The target is a DUF402 domain-containing protein from Lapillicoccus sp., possibly just one domain of the full protein. The binder was a nanobody of 117 residues.

Target sequence: MATHAGAVVRVRYTKYGGSPHWEMDLRDLGEDDHGRWLGSPAGMPMRRPGMESWTEAESAFLVPWRGDFVASFNGPAAPVAIYVDVTDTPSWTTGRVGDEVGRVQGDTVRAVDLDLDVVQLADGTLFVDDEDEFEEHQVRYGYPADVISAAQASCDAVVAAIVAGEEPWASIGHRWSMVAADVGLAPLPDWANGGRS

Starting nanobody: EVQLVESGGGLVQTGGSLRLSCTASGSIFDLRQMGWYRQVPGTQYELVAGIDTNGRTLYEDSVKGRFTISRDNAKNTLYLQMNSLKPEDTGMYYCAGLIRYGRKFSWGQGTQVTVSS

Co-folded model of the target and the binder:
Amino acid sequence: MATHAGAVVRVRYTKYGGSPHWEMDLRDLGEDDHGRWLGSPAGMPMRRPGMESWTEAESAFLVPWRGDFVASFNGPAAPVAIYVDVTDTPSWTTGRVGDEVGRVQGDTVRAVDLDLDVVQLADGTLFVDDEDEFEEHQVRYGYPADVISAAQASCDAVVAAIVAGEEPWASIGHRWSMVAADVGLAPLPDWANGGRS
Amino acid sequence: EVQLVESGGGLVQTGGSLRLSCTASGSIFDLRQMGWYRQVPGTQYELVAGIDTNGRTLYEDSVKGRFTISRDNAKNTLYLQMNSLKPEDTGMYYCAGLIRYGRKFSWGQGTQVTVSS
């Protein structure tokens, strides 16, 4: 595995049609044959309009070279070991993509969230989440047939790969979450002292 | 399915205190990350305070030191102790929790907090 010092990478999800969805700032960990790996400490905020969540453990996020998803591999303090957002093909914009004058930003990865999620719990239980939302959003947002087919195929492929014990699902993703823990990523806002800055 | 019911809102003078409660109809352990959100009409929802299953807490900067979030698992209840209240704390306060292992939230119906000058 190759690693990098934690340059900030922004991950930006949208809904189909472009409305804002989840957004987070992660630290670049490096790359391997599977993709680009981004890390978070525990407590890293993830935000969308009107809503905030946060990572419950040190985590590694995979933006794959091949595949229509973004996956997180979470440390043992989290009840979810692997969380996979099914998306369109993630797309990168290098450096200085800013929404405000004067903000300096590193690279940004963008992806359209297509509702389906593959979840593996810490105990190994594996399931697909939000299938009903996927069906509803096909009508509400007018998903083209090829988008629907691709999202379902990506979901099925991830499930099959996890069941088959293929990498990076079997061990490589976990090792990257340990890299995130070991490098001591700069903490996000002090949760006890002020939170949201 | 877990239902959340808030209580404890009301009218209070500047400098006063209120304690909001949020009781879950099912197991509160089916909700991972819980929090209190507020909305002034015509504005976006704002996370005021959050707590996760590991006990980590988060506070909005404007309430830090004045508000305390806590949960009582035996009573299936989330609390928000609000001290030194200011008129800008006025709004509808909602309890919300992250359902199980996904990124979907369950929301309560809200309780009004009004802080008079």

Residues are numbered sequentially along each chain, not by an antibody scheme. The site centered on the target's strand from Met51 to Thr55, followed by Glu56 in a loop. Nearby lay a hydrophobic patch formed by Pro79, Val80, Leu121 and Phe127, along with Trp22, Tyr83 and the acidic Asp85.

Each step made one replacement in the baseline, the best design up to that point. All structures and binding effects here were computed, and would need experiments to confirm them.

## Step 1: G50N

Gly50, in the binder's CDR2, only grazed the target's Trp54. With asparagine there, computed binding went down sharply. The model could not place the variant with confidence, perhaps because a side chain crowded a spot where glycine needed almost no room.

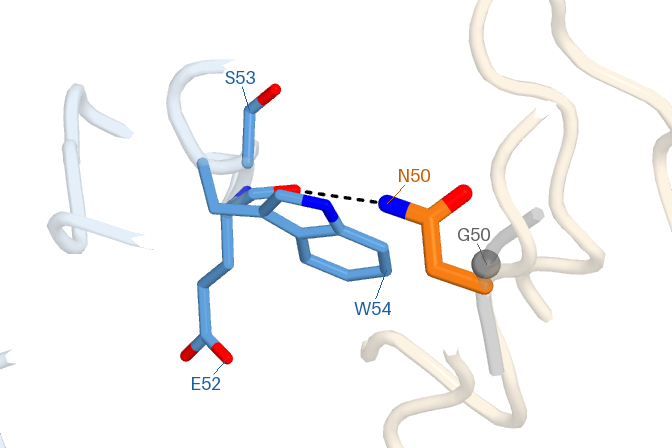
G50N near the target's Glu52, Ser53 and Trp54, with the old side chain in gray, the new one in orange and target residues in blue. The close-ups each come from a single predicted structure, whose polar contacts are dashed; some don't hold up in repeat predictions, and the text doesn't count them.

## Step 2: L58V

The binder's Leu58, also in CDR2, had no lasting contact with the target. Valine scored above it, and this design became the baseline. Val58 packed against the target's Trp54, and the binder's Asn54 gained a hydrogen bond to the backbone of the target's Ala77. The shorter, branched side chain may have let CDR2 settle more snugly.

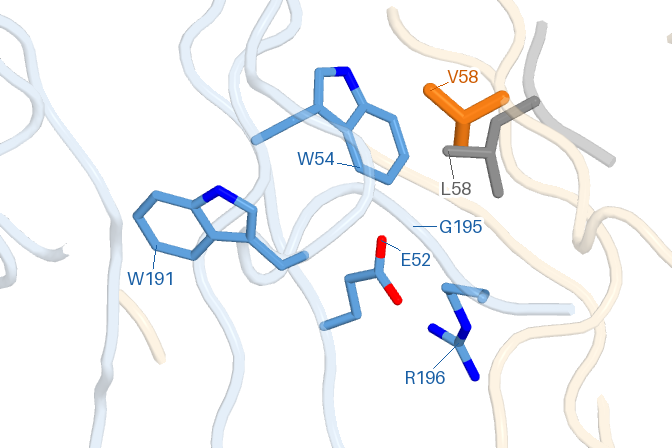
L58V with the target's Glu52, Trp54, Trp191 and Arg196.

## Step 3: Y101F

In CDR3, Tyr101 lay against the target's Pro79, Val80, Leu121 and Phe127. Phenylalanine was predicted to destabilize the complex severely, and no reliable pose emerged. Only a hydroxyl had been removed, which suggests that it mattered, although the packing contacts did not explain why.

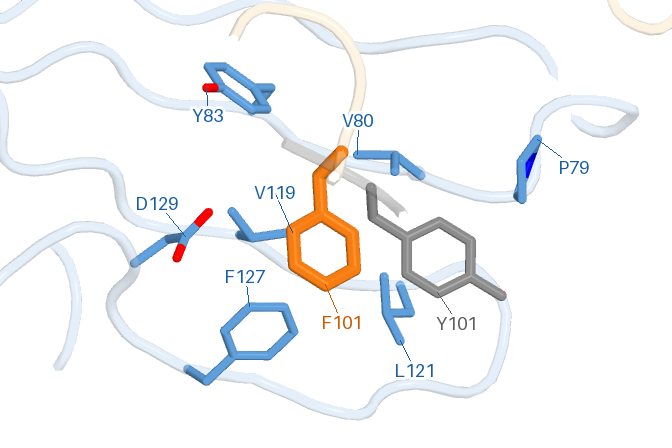
Y101F among the target's Pro79, Val80, Tyr83, Leu121, Phe127 and Asp129.

## Step 4: Y101R

Arginine was next to replace Tyr101 on that hydrophobic patch. By the model, this variant was far less likely to bind, and its position on the target was uncertain. A flexible, charged side chain was probably a poor substitute for a flat ring on nonpolar surface.

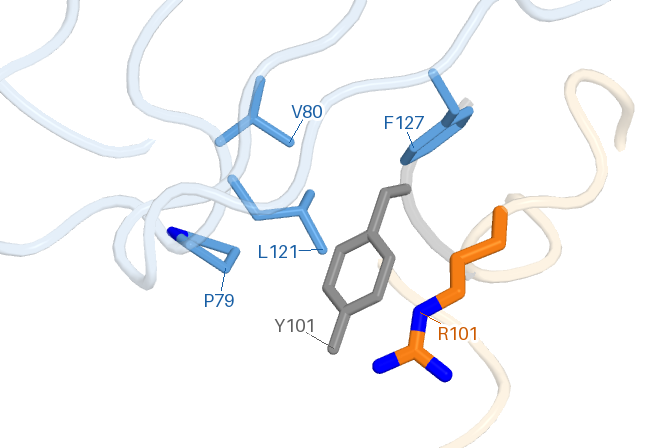
Y101R laid onto the baseline pose, with the target's Pro79, Val80, Leu121 and Phe127.

## Step 5: I51Y

The binder's Ile51, in CDR2, made only glancing contact with the target's Trp54. The tyrosine variant scored far below the baseline and had no dependable pose. This position usually points into a nanobody's own core, so the larger ring may have distorted CDR2.

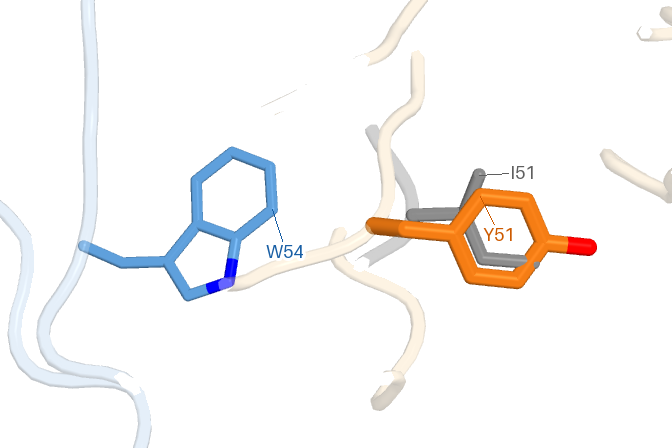
I51Y laid onto the baseline pose, beside the target's Trp54.

## Step 6: R103H

Arg103 of CDR3 rested on the target's Tyr83 and formed a salt bridge with its Asp85. Histidine proved far inferior by the score. It made hydrogen bonds to the target's Tyr83 and Asp117, but the salt bridge was gone. Shorter and mostly neutral, histidine likely could not match arginine in this acidic area.

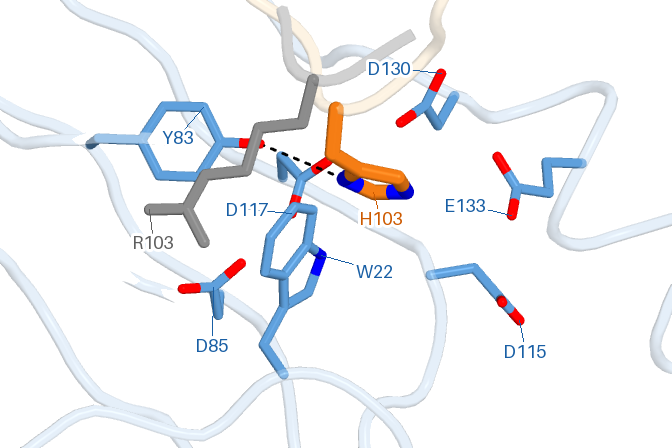
R103H with the target's Trp22, Tyr83, Asp85 and Asp117.

## Step 7: D52S

The binder's Asp52, in CDR2, packed against and hydrogen-bonded to the target's Trp54, while sitting near the like-charged Glu56. Replacing it with serine sent computed binding steeply down and left no trustworthy pose. Any relief from repulsion was apparently outweighed, perhaps because serine could not reproduce the hydrogen bond.

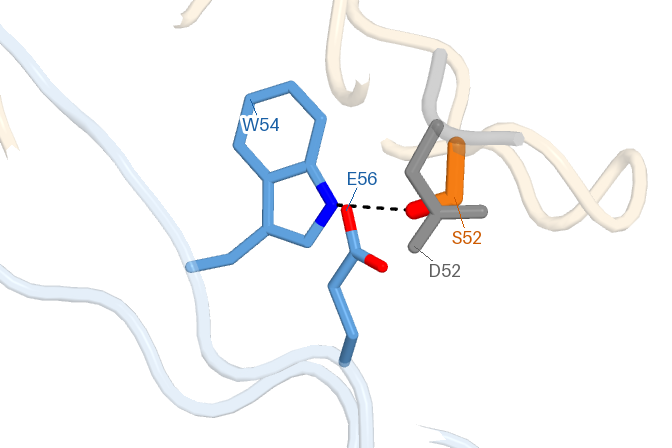
D52S beside the target's Trp54 and Glu56.

## Step 8: D52V

Valine then took the place of Asp52, the hydrogen-bond partner of the target's Trp54. The result scored far below the baseline, again without a convincing pose. Valine could offer nonpolar packing, but its side chain had no way to accept a hydrogen bond.

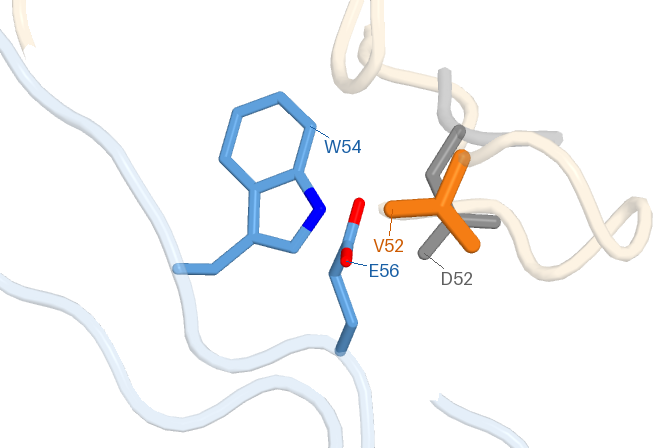
D52V next to the target's Trp54 and Glu56.

## Step 9: Y101I

This replacement put isoleucine where the binder's Tyr101 met the target's Pro79, Val80, Leu121 and Phe127. The model judged binding much less likely and settled on no clear pose. Taken with phenylalanine and arginine, this suggested a need for tyrosine's ring and hydroxyl together, beyond simple hydrophobicity.

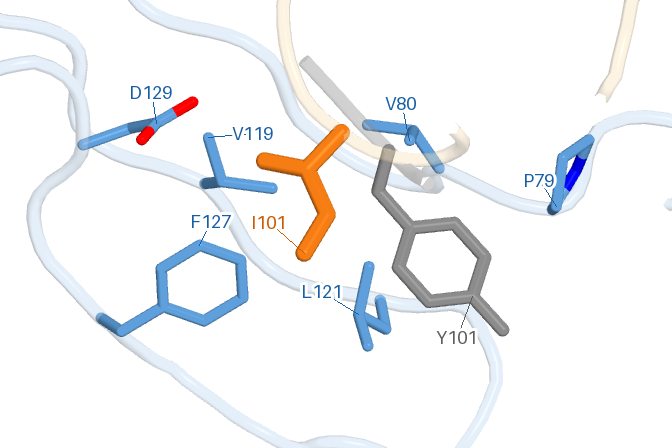
Y101I with the target's Pro79, Val80, Val119, Leu121 and Phe127.

## Step 10: F105W

In the baseline, Phe105 of CDR3 leaned on the target's Met51. Tryptophan was predicted to stabilize the complex, and joined L58V in the new baseline. Trp105 kept the Met51 contact and also reached the target's Trp22 and Ser53. Its broader ring probably covered this surface more fully.

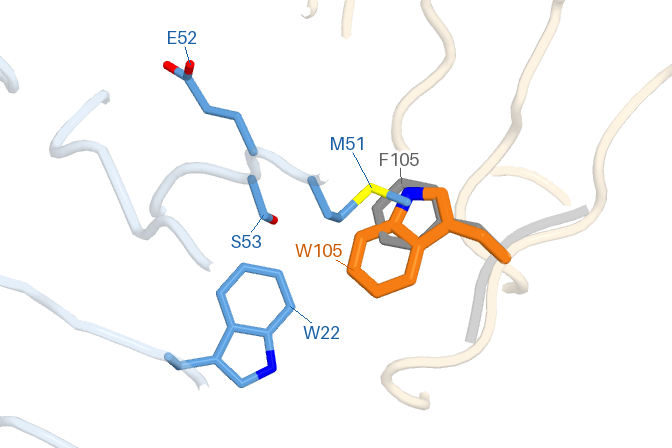
F105W with the target's Trp22, Met51, Glu52 and Ser53.

## Step 11: L98H

Leu98, in the binder's CDR3, just brushed the target's Ser53. Computed binding fell a long way with histidine, which found no steady partner. Elsewhere, the binder's Gln44 lost its packing on the target's Pro49, and Tyr101 slipped off Pro79. Leucine may have been supporting the shape of CDR3 in a way the polar ring could not.

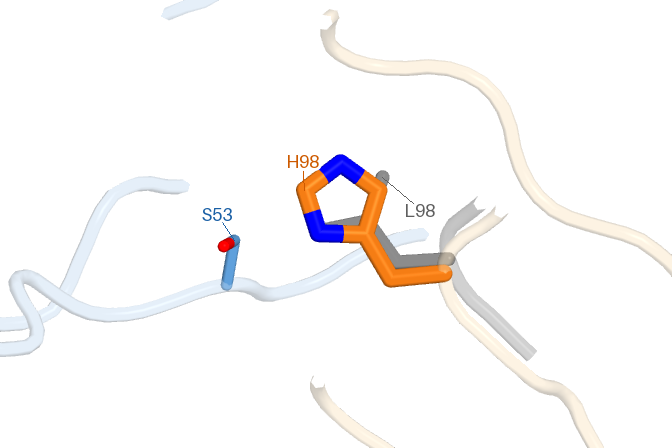
L98H near the target's Ser53.

## Step 12: R100F

The binder's Arg100, in CDR3, had no consistent contact with the target. The phenylalanine variant was inferior by the score. Phe100 did pack on the target's Pro79 and Leu121, but neighboring Tyr101 lost Pro79 and Val80, and the binder's Gln44 lost Pro49. The new ring seems to have competed with tyrosine for the same patch.

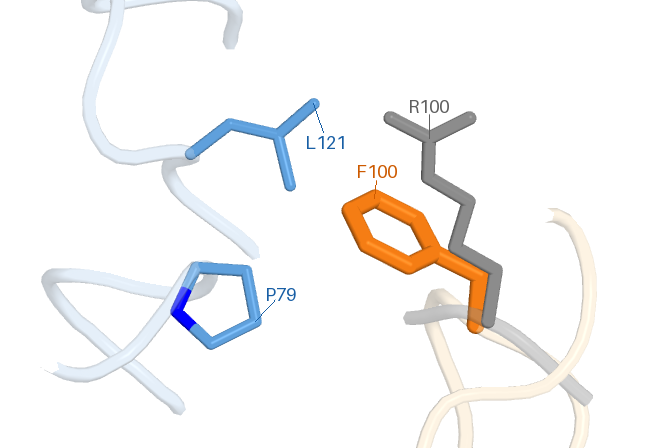
R100F beside the target's Pro79 and Leu121.

## Step 13: Q33H

Gln33, in CDR1, hydrogen-bonded to the target's Ser53, Glu56 and the backbone of Trp54, and also packed on Trp54. Histidine was predicted to destabilize the complex greatly, leaving the pose unresolved. A rigid ring probably could not copy the reach and bonding geometry of glutamine's amide.

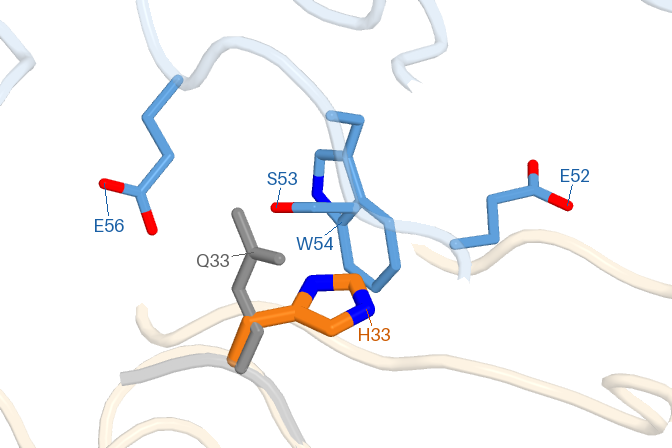
Q33H laid onto the baseline pose, with the target's Glu52, Ser53, Trp54 and Glu56.

## Step 14: W105T

The binder's Trp105 spanned the target's Trp22, Met51 and Ser53. With threonine, the design scored far below the baseline. Thr105 touched only Met51, and although the binder's Arg103 picked up Trp22, its Arg32 lost the target's Pro79. Tryptophan, phenylalanine and threonine thus ranked in order of size, suggesting that coverage mattered here.

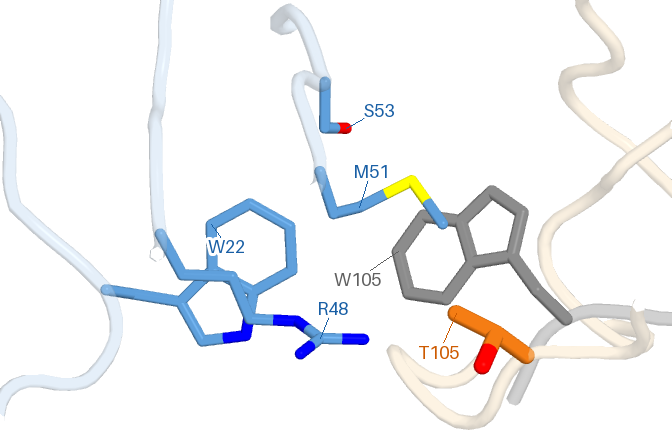
W105T with the target's Trp22, Arg48, Met51 and Ser53.

## Step 15: D52Y

Tyrosine replaced the binder's Asp52, which bonded to the target's Trp54 close to Glu56. This design was far less likely to bind, by the model, and could not be placed reliably. Small polar, nonpolar and aromatic substitutes had now all fallen short, pointing to a specific fit for aspartate's compact carboxylate.

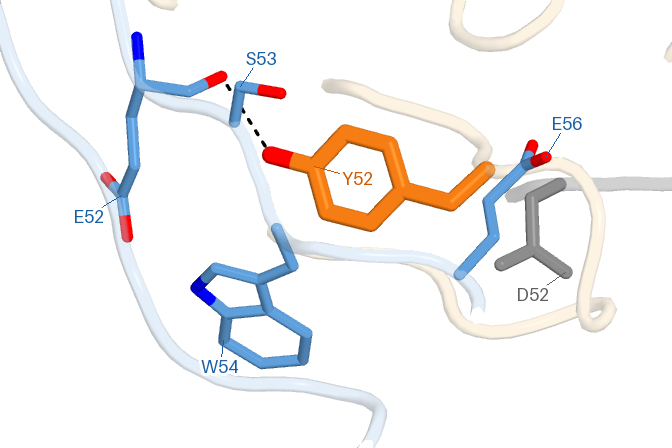
D52Y with the target's Glu52, Ser53, Trp54 and Glu56.

## Step 16: R56M

Arg56, in the binder's CDR2, lay against the target's Ala42 and Gly43. Computed binding went down with methionine. Met56 kept the same packing, so local contacts did not explain the drop, though the binder's Arg32 lost touch with the target's Pro79. Arginine's positive charge may have helped on this acidic target.

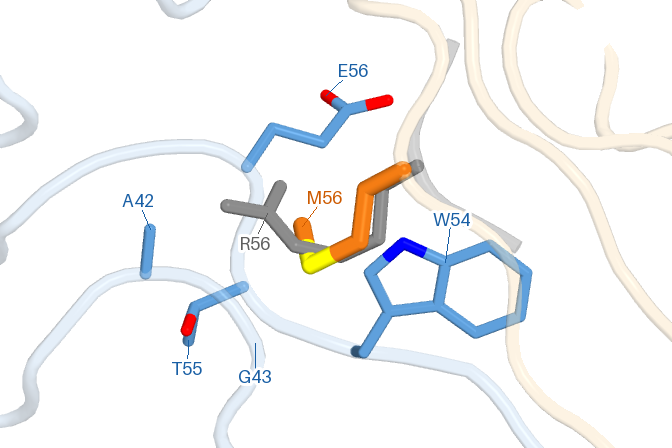
R56M with the target's Ala42, Gly43, Trp54 and Glu56.

## Step 17: R32Y

Arg32, in CDR1, formed a salt bridge with the target's Glu56 and packed on its Pro79. Tyrosine was far inferior by the score, and gave no credible pose. Its ring might have suited proline, but losing the charge paired with Glu56 was the likely cost.

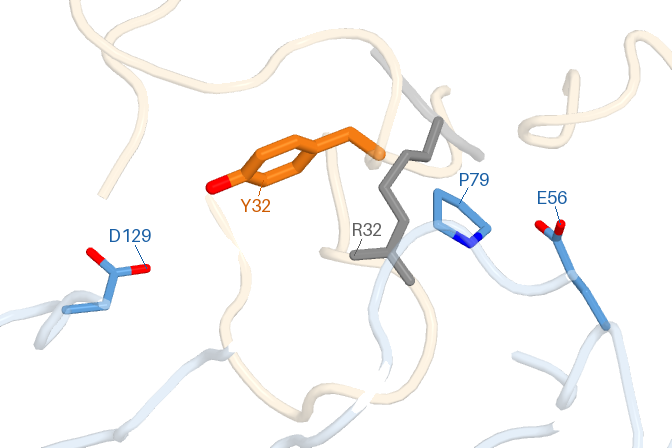
R32Y near the target's Glu56, Pro79 and Asp129.

## What this target wants

The best design carried L58V + F105W. It scored far above the starting nanobody, with a moderately confident predicted interface.

Final nanobody: EVQLVESGGGLVQTGGSLRLSCTASGSIFDLRQMGWYRQVPGTQYELVAGIDTNGRTVYEDSVKGRFTISRDNAKNTLYLQMNSLKPEDTGMYYCAGLIRYGRKWSWGQGTQVTVSS

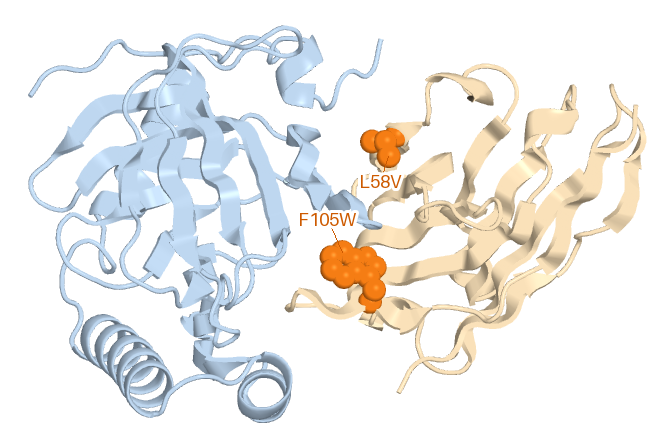
The final complex, with the target in pale blue, the binder in pale orange and the L58V + F105W side chains as orange spheres.

Along the target's central strand, the predictions favored precise polar partners: the binder's Gln33 and Asp52 for hydrogen bonds, with a compact Val58 against the target's Trp54. The binder's framework residues Tyr37, Gln44, Leu47 and Trp107 also contacted the target from Pro49 to Glu52, but were never varied.

In CDR3, the model preferred tyrosine at 101 for the hydrophobic patch and a large aromatic at 105 over the target's Trp22 and Met51. It favored arginine at binder positions 32 and 103, opposite the target's Glu56 and Asp85, and also at 56.

The predictions argued against removing those charges, adding bulk at binder positions 50 and 51, putting a polar ring at 98, or crowding Tyr101 with an aromatic neighbor. New contacts alone were not enough: the favored replacements added packing while leaving the existing anchors in place.